The surface our binder covers lies on the delta subunit of Flavobacterium ATP synthase: a patch of helices and loops, with hydrophobic side chains bordered by acidic and polar ones. Everything here is calculated, so the structures are models and each effect on binding is a prediction.

Here is the target: MSGTRATIRYAKAFLDLAISAGNEPEVYKDMALISSTINSNEELSSFIQNPTISVSLKQSALTEVFASATGLTKSLFRLLFENKRFEILADIVSQYVLMSDENNGFQVVTVTTAIAMDAVLEAKVSDKIKEFSDKKITIVNTIDPAIIGGFILRIGDKEYNASVANRLQVLKRELSN

And here is our starting minibinder, 63 residues long: DESEAFIKIFLEILRILRKQKKISEKDFRKIVRKLFKENGFTLTPKNWNLFLKVYREYRKENQ

Structure prediction before any mutation:
């Protein structure tokens, strides 16, 4: 639990610094490369996680392997050296990429419809999504005939229910009162 | 390119050290020379310093 909170704090701090410095795209490229390299290569993950490998060697190896990285990225390696926390490096860089993607407009939106969307419904859904988010959107359409018609949007923790099933439920409740 | 090739060399060295826990320094040096030659890289003193430190720290774990 604390490792998850720590990785979020490190990732947020470095994202904020990269934005403030005006070189966030370059830092993002670094973080994505480091993340993919560790995750695709068990031998690198093992090297980083190995407690008998000195933190100074971990810093110098990572700095040399990722020699083209920005100064900010190299500062992350230095900070992990100082705090003796290289074991969380992979999580930090993965979290950075996720936070940057969210910040820069890749919002996943779930759209539930009774049948496959046509162009008219797609336009209505797109317009409605813009009311909730100014981010770039990835739409995942789920088909559920139980909603009868219309659509349900889920964007993060928000839901907009414009289904026929919901409208009938609202009407039923109103007529009972 | 050169960065991608160096990453690959480093990863292969780590793979070898994980699998061959008793490798001698003489044999390790031969492998490093071979890997650099195969990838068209010239070994520098900085490269040697790094790889020999990695070797020694892995050897320390296995003693």
């Amino acid at each position: 639990m604390s490792g998850t909170r720590a990785t979020i704090r490190y990732a947020k701090a470095f994202l904020d610094l990269a934005i403030s410095a005006g070189n966030e795209p370059e830092v993002y490229k670094d973080m994505a490369l480091i993340s993919s390299t560790i995750n695709s290569n068990e031998e690198l993950s093992s090297f980083i996680q190995n407690p008998t490998i000195s933190v100074s060697l971990k810093q110098s190896a990572l700095t040399e392997v990722f020699a083209s990285a920005t100064g900010l990225t190299k500062s992350l390696f230095r900070l992990l050296f100082e705090n003796k926390r290289f074991e969380i490096l992979a999580d930090i860089v993965s979290q950075y990429v996720l936070m940057s993607d969210e910040n820069n407009g890749f919002q996943v939106v779930t759209v539930t419809t009774a049948i496959a969307m046509d162009a008219v419904l797609e336009a209505k859904v797109s317009d409605k999504i813009k009311e909730f988010s100014d981010k770039k959107i990835t739409i995942v359409n789920t088909i559920d005939p139980a909603i009868i018609g219309g659509f349900i949007l889920r964007i993060g923790d928000k839901e907009y229910n414009a289904s026929v099933a919901n409208r009938l439920q609202v009407l039923k409740r109103e007529l009972s009162n | 390119d050169e960065s991608e090739a160096f990453i690959k060399i480093f990863l292969e060295i780590l793979r070898i050290l994980r699998k061959q826990k008793k490798i001698s320094e003489k044999d390790f040096r031969k492998i490093v020379r071979k890997l650099f030659k195969e990838n068209g890289f010239t070994l520098t003193p900085k490269n040697w310093n790094l790889f020999l430190k990695v070797y020694r720290e892995y050897r320390k774990e296995n003693q």

The binder presents its first and third helices to the target. At each step a script makes swaps in the working design, the best binder so far, and we compare the two.

## Step 1

F10->I + L11->K + R18->Y + N47->E gives a large loss in predicted affinity. No reliable pose emerges, so we have only the old contacts. Binder F10 lies against target F47, A61 and V65, and binder L11 against target N41, E43 and L44. Shrinking one and charging the other may spoil that packing, though binder R18 also gives up its salt bridge to target E42.

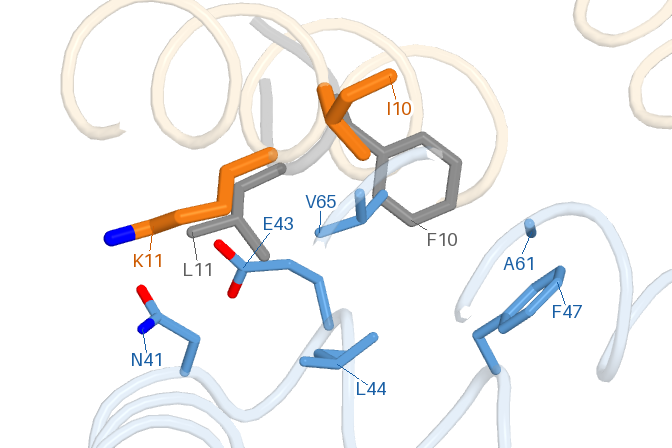
L11->K and F10->I, overlaid on the earlier pose near target L44, F47 and V65, with old side chains gray, new ones orange and target residues blue. Throughout, dashed lines are the polar contacts of just the one model drawn; the text counts only contacts that most of the models share.

## Step 2

The binder bearing F10->M + L11->N + R15->N + E57->L falls far short of the working design in predicted binding. Again the model cannot place it with confidence. Besides altering the same hydrophobic pair, we remove the charge that binder R15 pairs with target E43, and the carboxylate through which binder E57 hydrogen-bonds to target S54. Any of these could matter.

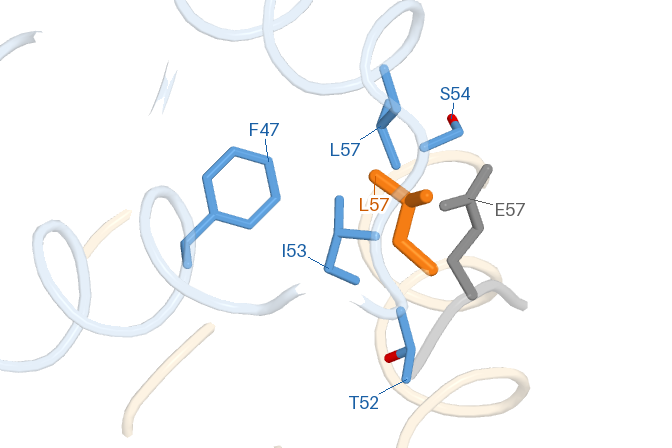
E57->L, overlaid on the earlier pose near target I53, S54 and L57.

## Step 3

Applied to this binder, F10->Y + L11->F is predicted to be highly detrimental. There is no trustworthy pose, even though both new side chains are largely hydrophobic. Perhaps the fit is tight: tyrosine brings a hydroxyl toward target F47, A61 and V65, while phenylalanine needs more room beside target L44.

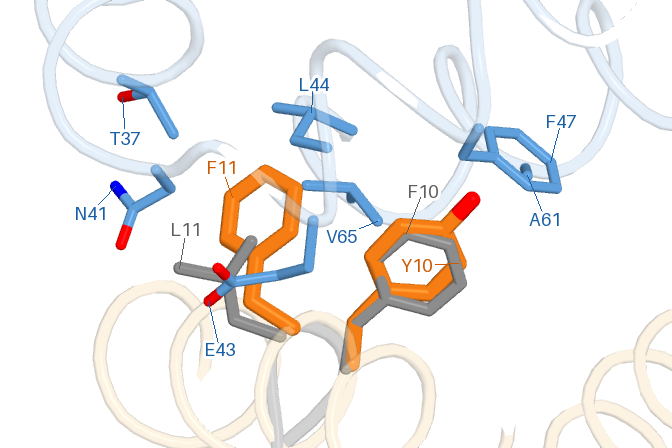
L11->F and F10->Y, overlaid on the earlier pose near target L44, F47, A61 and V65.

## Step 4

With I7->R + K53->R, the binder is expected to stick better than the working design. Binder R7 keeps isoleucine's contacts with target V65 and F66, reaches T37, and hydrogen-bonds to the V65 backbone. Arginine can do both jobs, having a long hydrocarbon stem and a polar tip. Binder R53 stays against target L57 and adds a hydrogen bond to S56. Either swap could account for the gain, and we carry both forward.

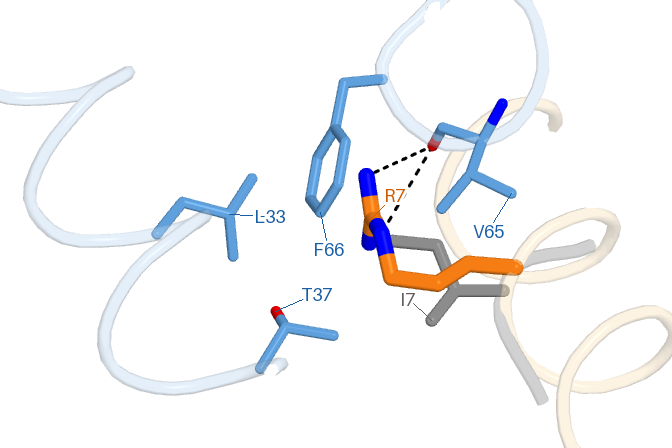
I7->R beside target T37, V65 and F66.

## Step 5

Given S3->T + V54->I, the model expects essentially unaltered binding. Binder T3, like the serine, only grazes the target around V65 to S68. Binder I54 adds target F47 to its contact with L57, with no evident benefit. We keep the working design.

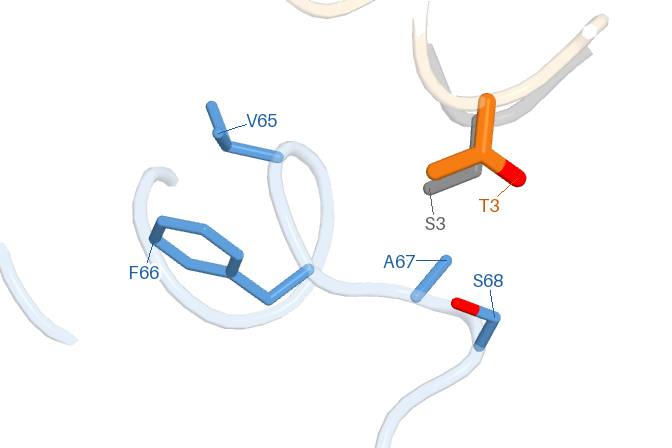
S3->T beside target V65, A67 and S68.

## Step 6

For R7->I + L14->R + R53->V + V54->K, predicted affinity drops sharply. No dependable pose is found. Both recently added arginines are gone, and charges replace binder L14, which rests on target E43, L44 and F47, and binder V54, which rests on target L57. Since the starting design docks with isoleucine at position 7, the charges on hydrophobic ground are likelier suspects.

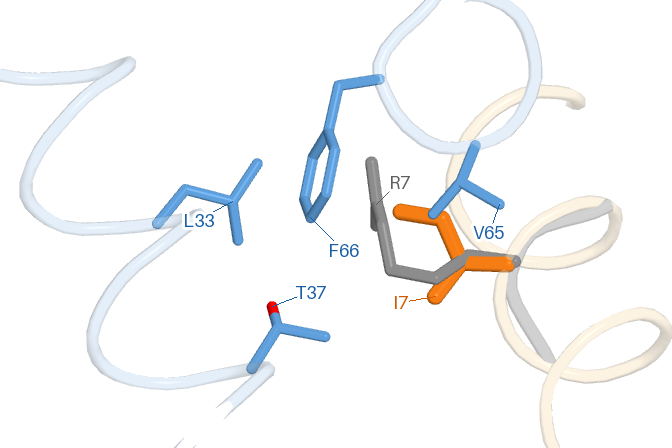
R7->I, overlaid on the earlier pose near target T37, V65 and F66.

## Step 7

The binder bearing R7->W + E57->L badly underperforms the working design in the prediction. Its placement is uncertain. A rigid tryptophan may be unable to copy arginine's reach to the backbone of target V65, and leucine's side chain cannot hydrogen-bond to target S54.

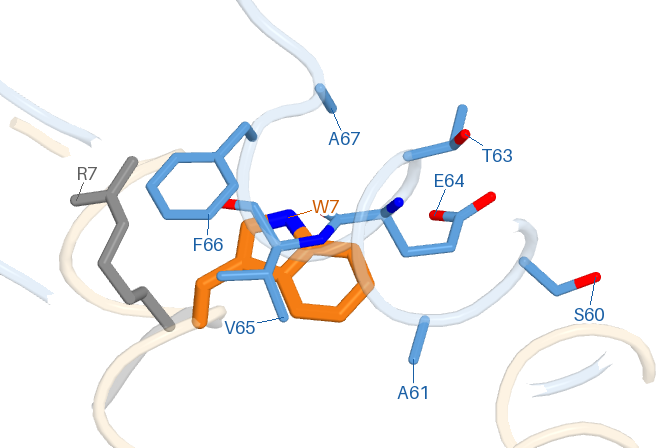
R7->W, overlaid on the earlier pose near target E64, V65 and F66.

## Step 8

R7->N + L11->A is predicted to do serious harm to binding. This time we have a pose to read. Binder N7 still touches target V65, but loses T37, F66 and the backbone hydrogen bond. Binder A11 merely brushes target N41 and E43, and neither it nor binder L14 now packs against target L44. Both replacements seem too short, and small gains nearby do not compensate.

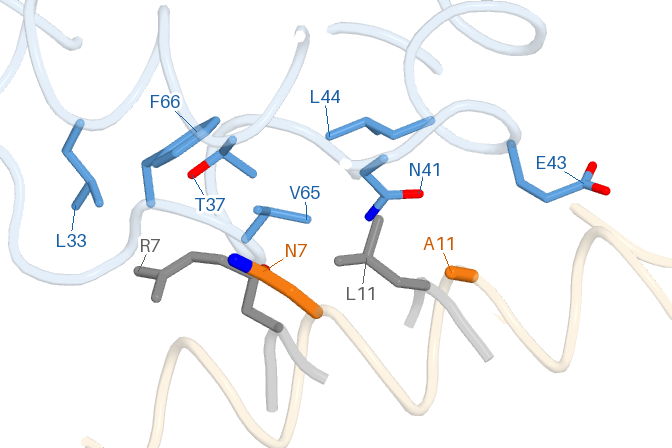
R7->N and L11->A beside target T37, N41, L44 and V65.

## Step 9

With S3->P + K46->R, the binder should stick about as well as the working design, according to the model. Binder P3 makes only glancing contact with target V65 and S68. Binder R46 preserves lysine's packing and salt bridge with target E64, so either positive side chain seems to serve. Neither swap is kept.

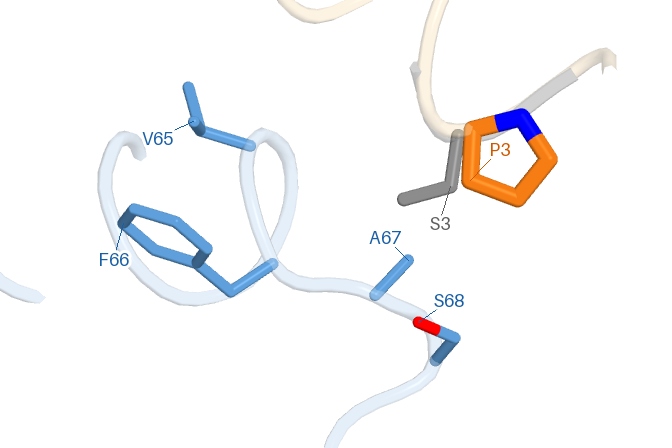
S3->P beside target V65 and S68.

## Step 10

Given R7->E + E57->D, the model expects greatly diminished binding. Binder E7 retains only its packing with target V65; a carboxylate cannot donate a hydrogen bond to a backbone carbonyl. Binder D57, one carbon shorter than glutamate, still bonds to the backbone of target S54 but loses its side chain, and shifts from target L57 to I53. Charge alone appears insufficient there.

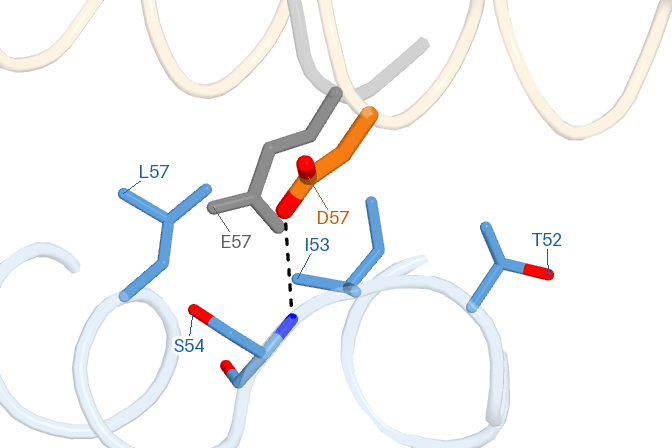
E57->D beside target I53, S54 and L57.

## Step 11

S3->N + Q20->E + F41->L + Y58->M brings a gain in predicted affinity. Where serine hardly engaged, binder N3 hydrogen-bonds to the target backbone at E64, V65, A67 and S68, bonds to the S68 side chain, and packs against A67. An amide, both donor and acceptor, suits such exposed backbone. Binder positions 20 and 41 make no lasting target contact, and M58 loosens tyrosine's hold on target F47 and I53. Asparagine is the plausible contributor, but it is not tested alone. All four swaps join the working design.

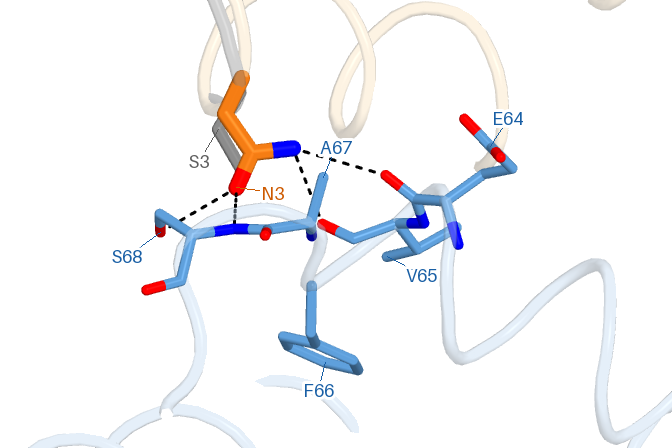
S3->N beside target E64, V65, A67 and S68.

## Step 12

The binder bearing R18->K + K46->R performs like the working design in the prediction. Binder R46 again pairs with target E64. Binder K18 loses the salt bridge to target E42 and the packing on E43, so these contacts look dispensable. The working design stands.

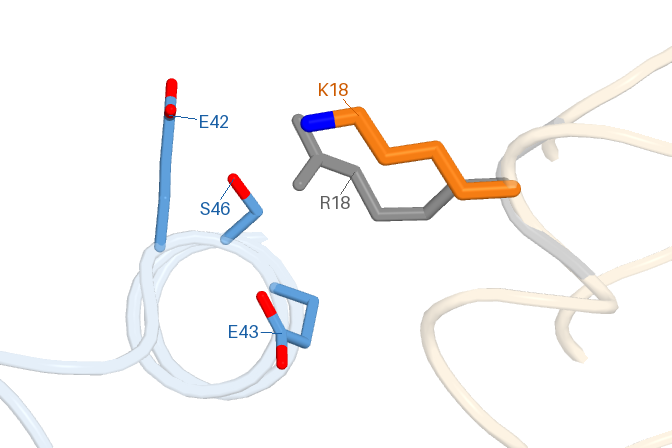
R18->K beside target E42, E43 and S46.

## Step 13

Applied to this binder, R15->K + E20->Y + L43->V + N47->R is predicted to be neutral. Binder K15 stays against target E43 but gives up that salt bridge and a hydrogen bond to N41. The other swapped positions have no steady target contact. Binder N3 also loses its bonds to the backbone of target E64, V65 and A67. The contacts don't explain the tie, which cautions us against overcrediting N3. We keep none of these swaps.

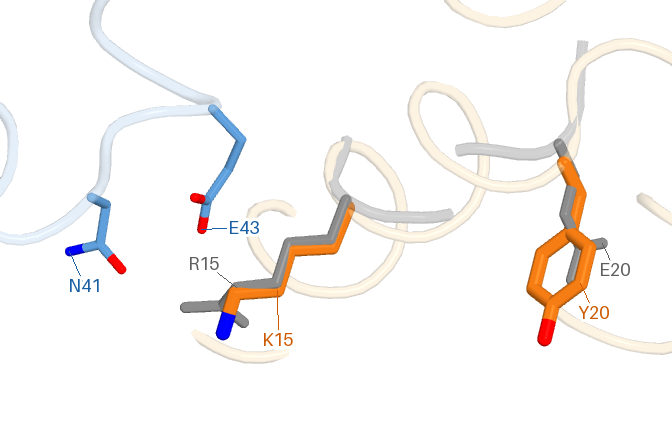
R15->K and E20->Y, with target N41 and E43.

## Step 14

With F6->Y + F10->Y + R53->Y + E57->D, the binder is expected to stick far worse than the working design. The model settles on no convincing pose. Both phenylalanines that lean on target V65 acquire hydroxyls, while the binder residues bonding to target S54 and S56 are replaced. We cannot separate those effects.

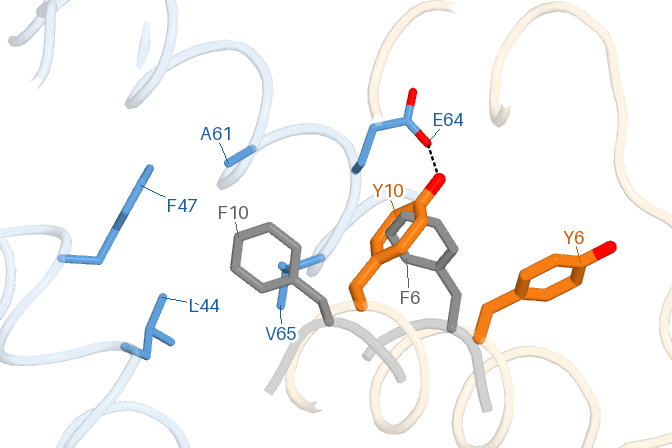
F10->Y and F6->Y beside target F47, A61, E64 and V65.

## Step 15

Given L11->I + K46->R, the model expects much the same binding. Binder R46 maintains the salt bridge to target E64. Binder I11 keeps target N41 but lets go of L44, so a leucine-sized aliphatic side chain may matter more than that particular contact. The working design stays.

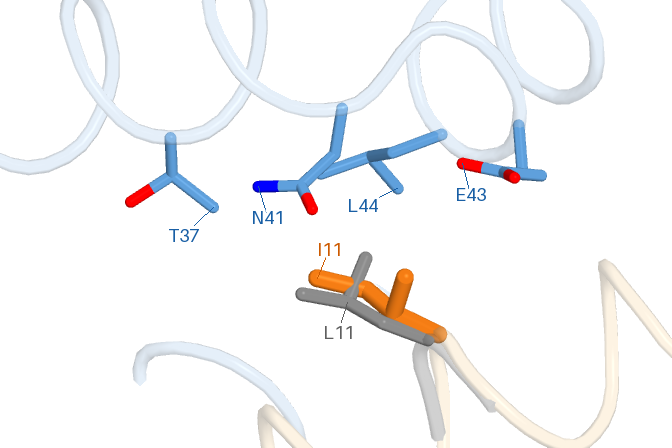
L11->I beside target N41, E43 and L44.

## Step 16

F6->W + V54->A + E57->N + K60->E causes a steep loss in predicted affinity. Binder W6 loses phenylalanine's contacts with target E64 and V65, and binder A54 leaves target F47 and scarcely reaches L57. Binder N57 bonds to the backbone of target S54 but misses its side chain. Binder E60 drops a faint contact with target T52, and binder N3 loses most of its backbone bonds. The damage is probably shared.

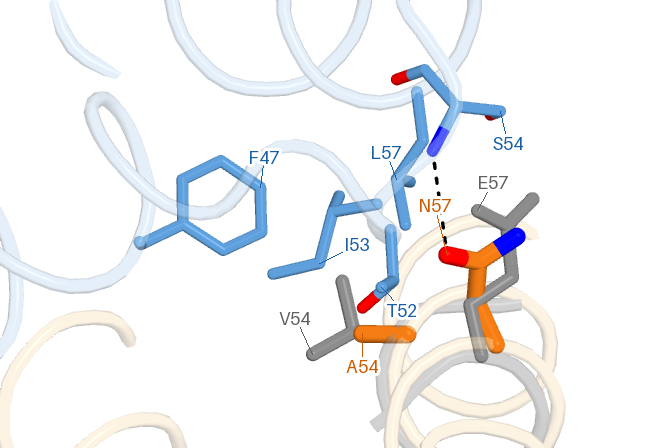
E57->N and V54->A beside target F47, I53, S54 and L57.

## What this target wants

The best design comes from step 11 and carries S3->N + I7->R + Q20->E + F41->L + K53->R + Y58->M. Its modeled interface is confident, and it is predicted to bind far better than the start.

Here is its sequence: DENEAFRKIFLEILRILRKEKKISEKDFRKIVRKLFKENGLTLTPKNWNLFLRVYREMRKENQ

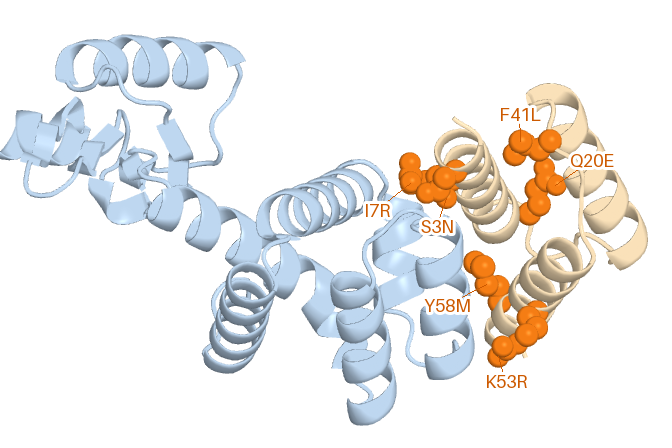
The final complex, with the target pale blue, the binder pale orange and side chains that differ from the start as orange spheres.

The predictions favor a closely fitted hydrophobic center: binder F6, F10, L11, L14, L50 and V54 covering target L44, F47, L57, A61 and V65. Isoleucine is tolerated at binder positions 11 and 54.

Around that center, they favor polar side chains that reach their partners: binder R7 for the backbone of target V65, R53 for target S56, E57 for target S54, and, more tentatively, N3 for the target backbone from E64 to S68. Binder position 46 takes lysine or arginine opposite target E64, and positions 15 and 18 tolerate lysine.

Remembering that every swap came with others, the predictions argue against putting charge, hydroxyls or much larger or smaller side chains in the center, shortening binder R7, or replacing binder F10 or E57.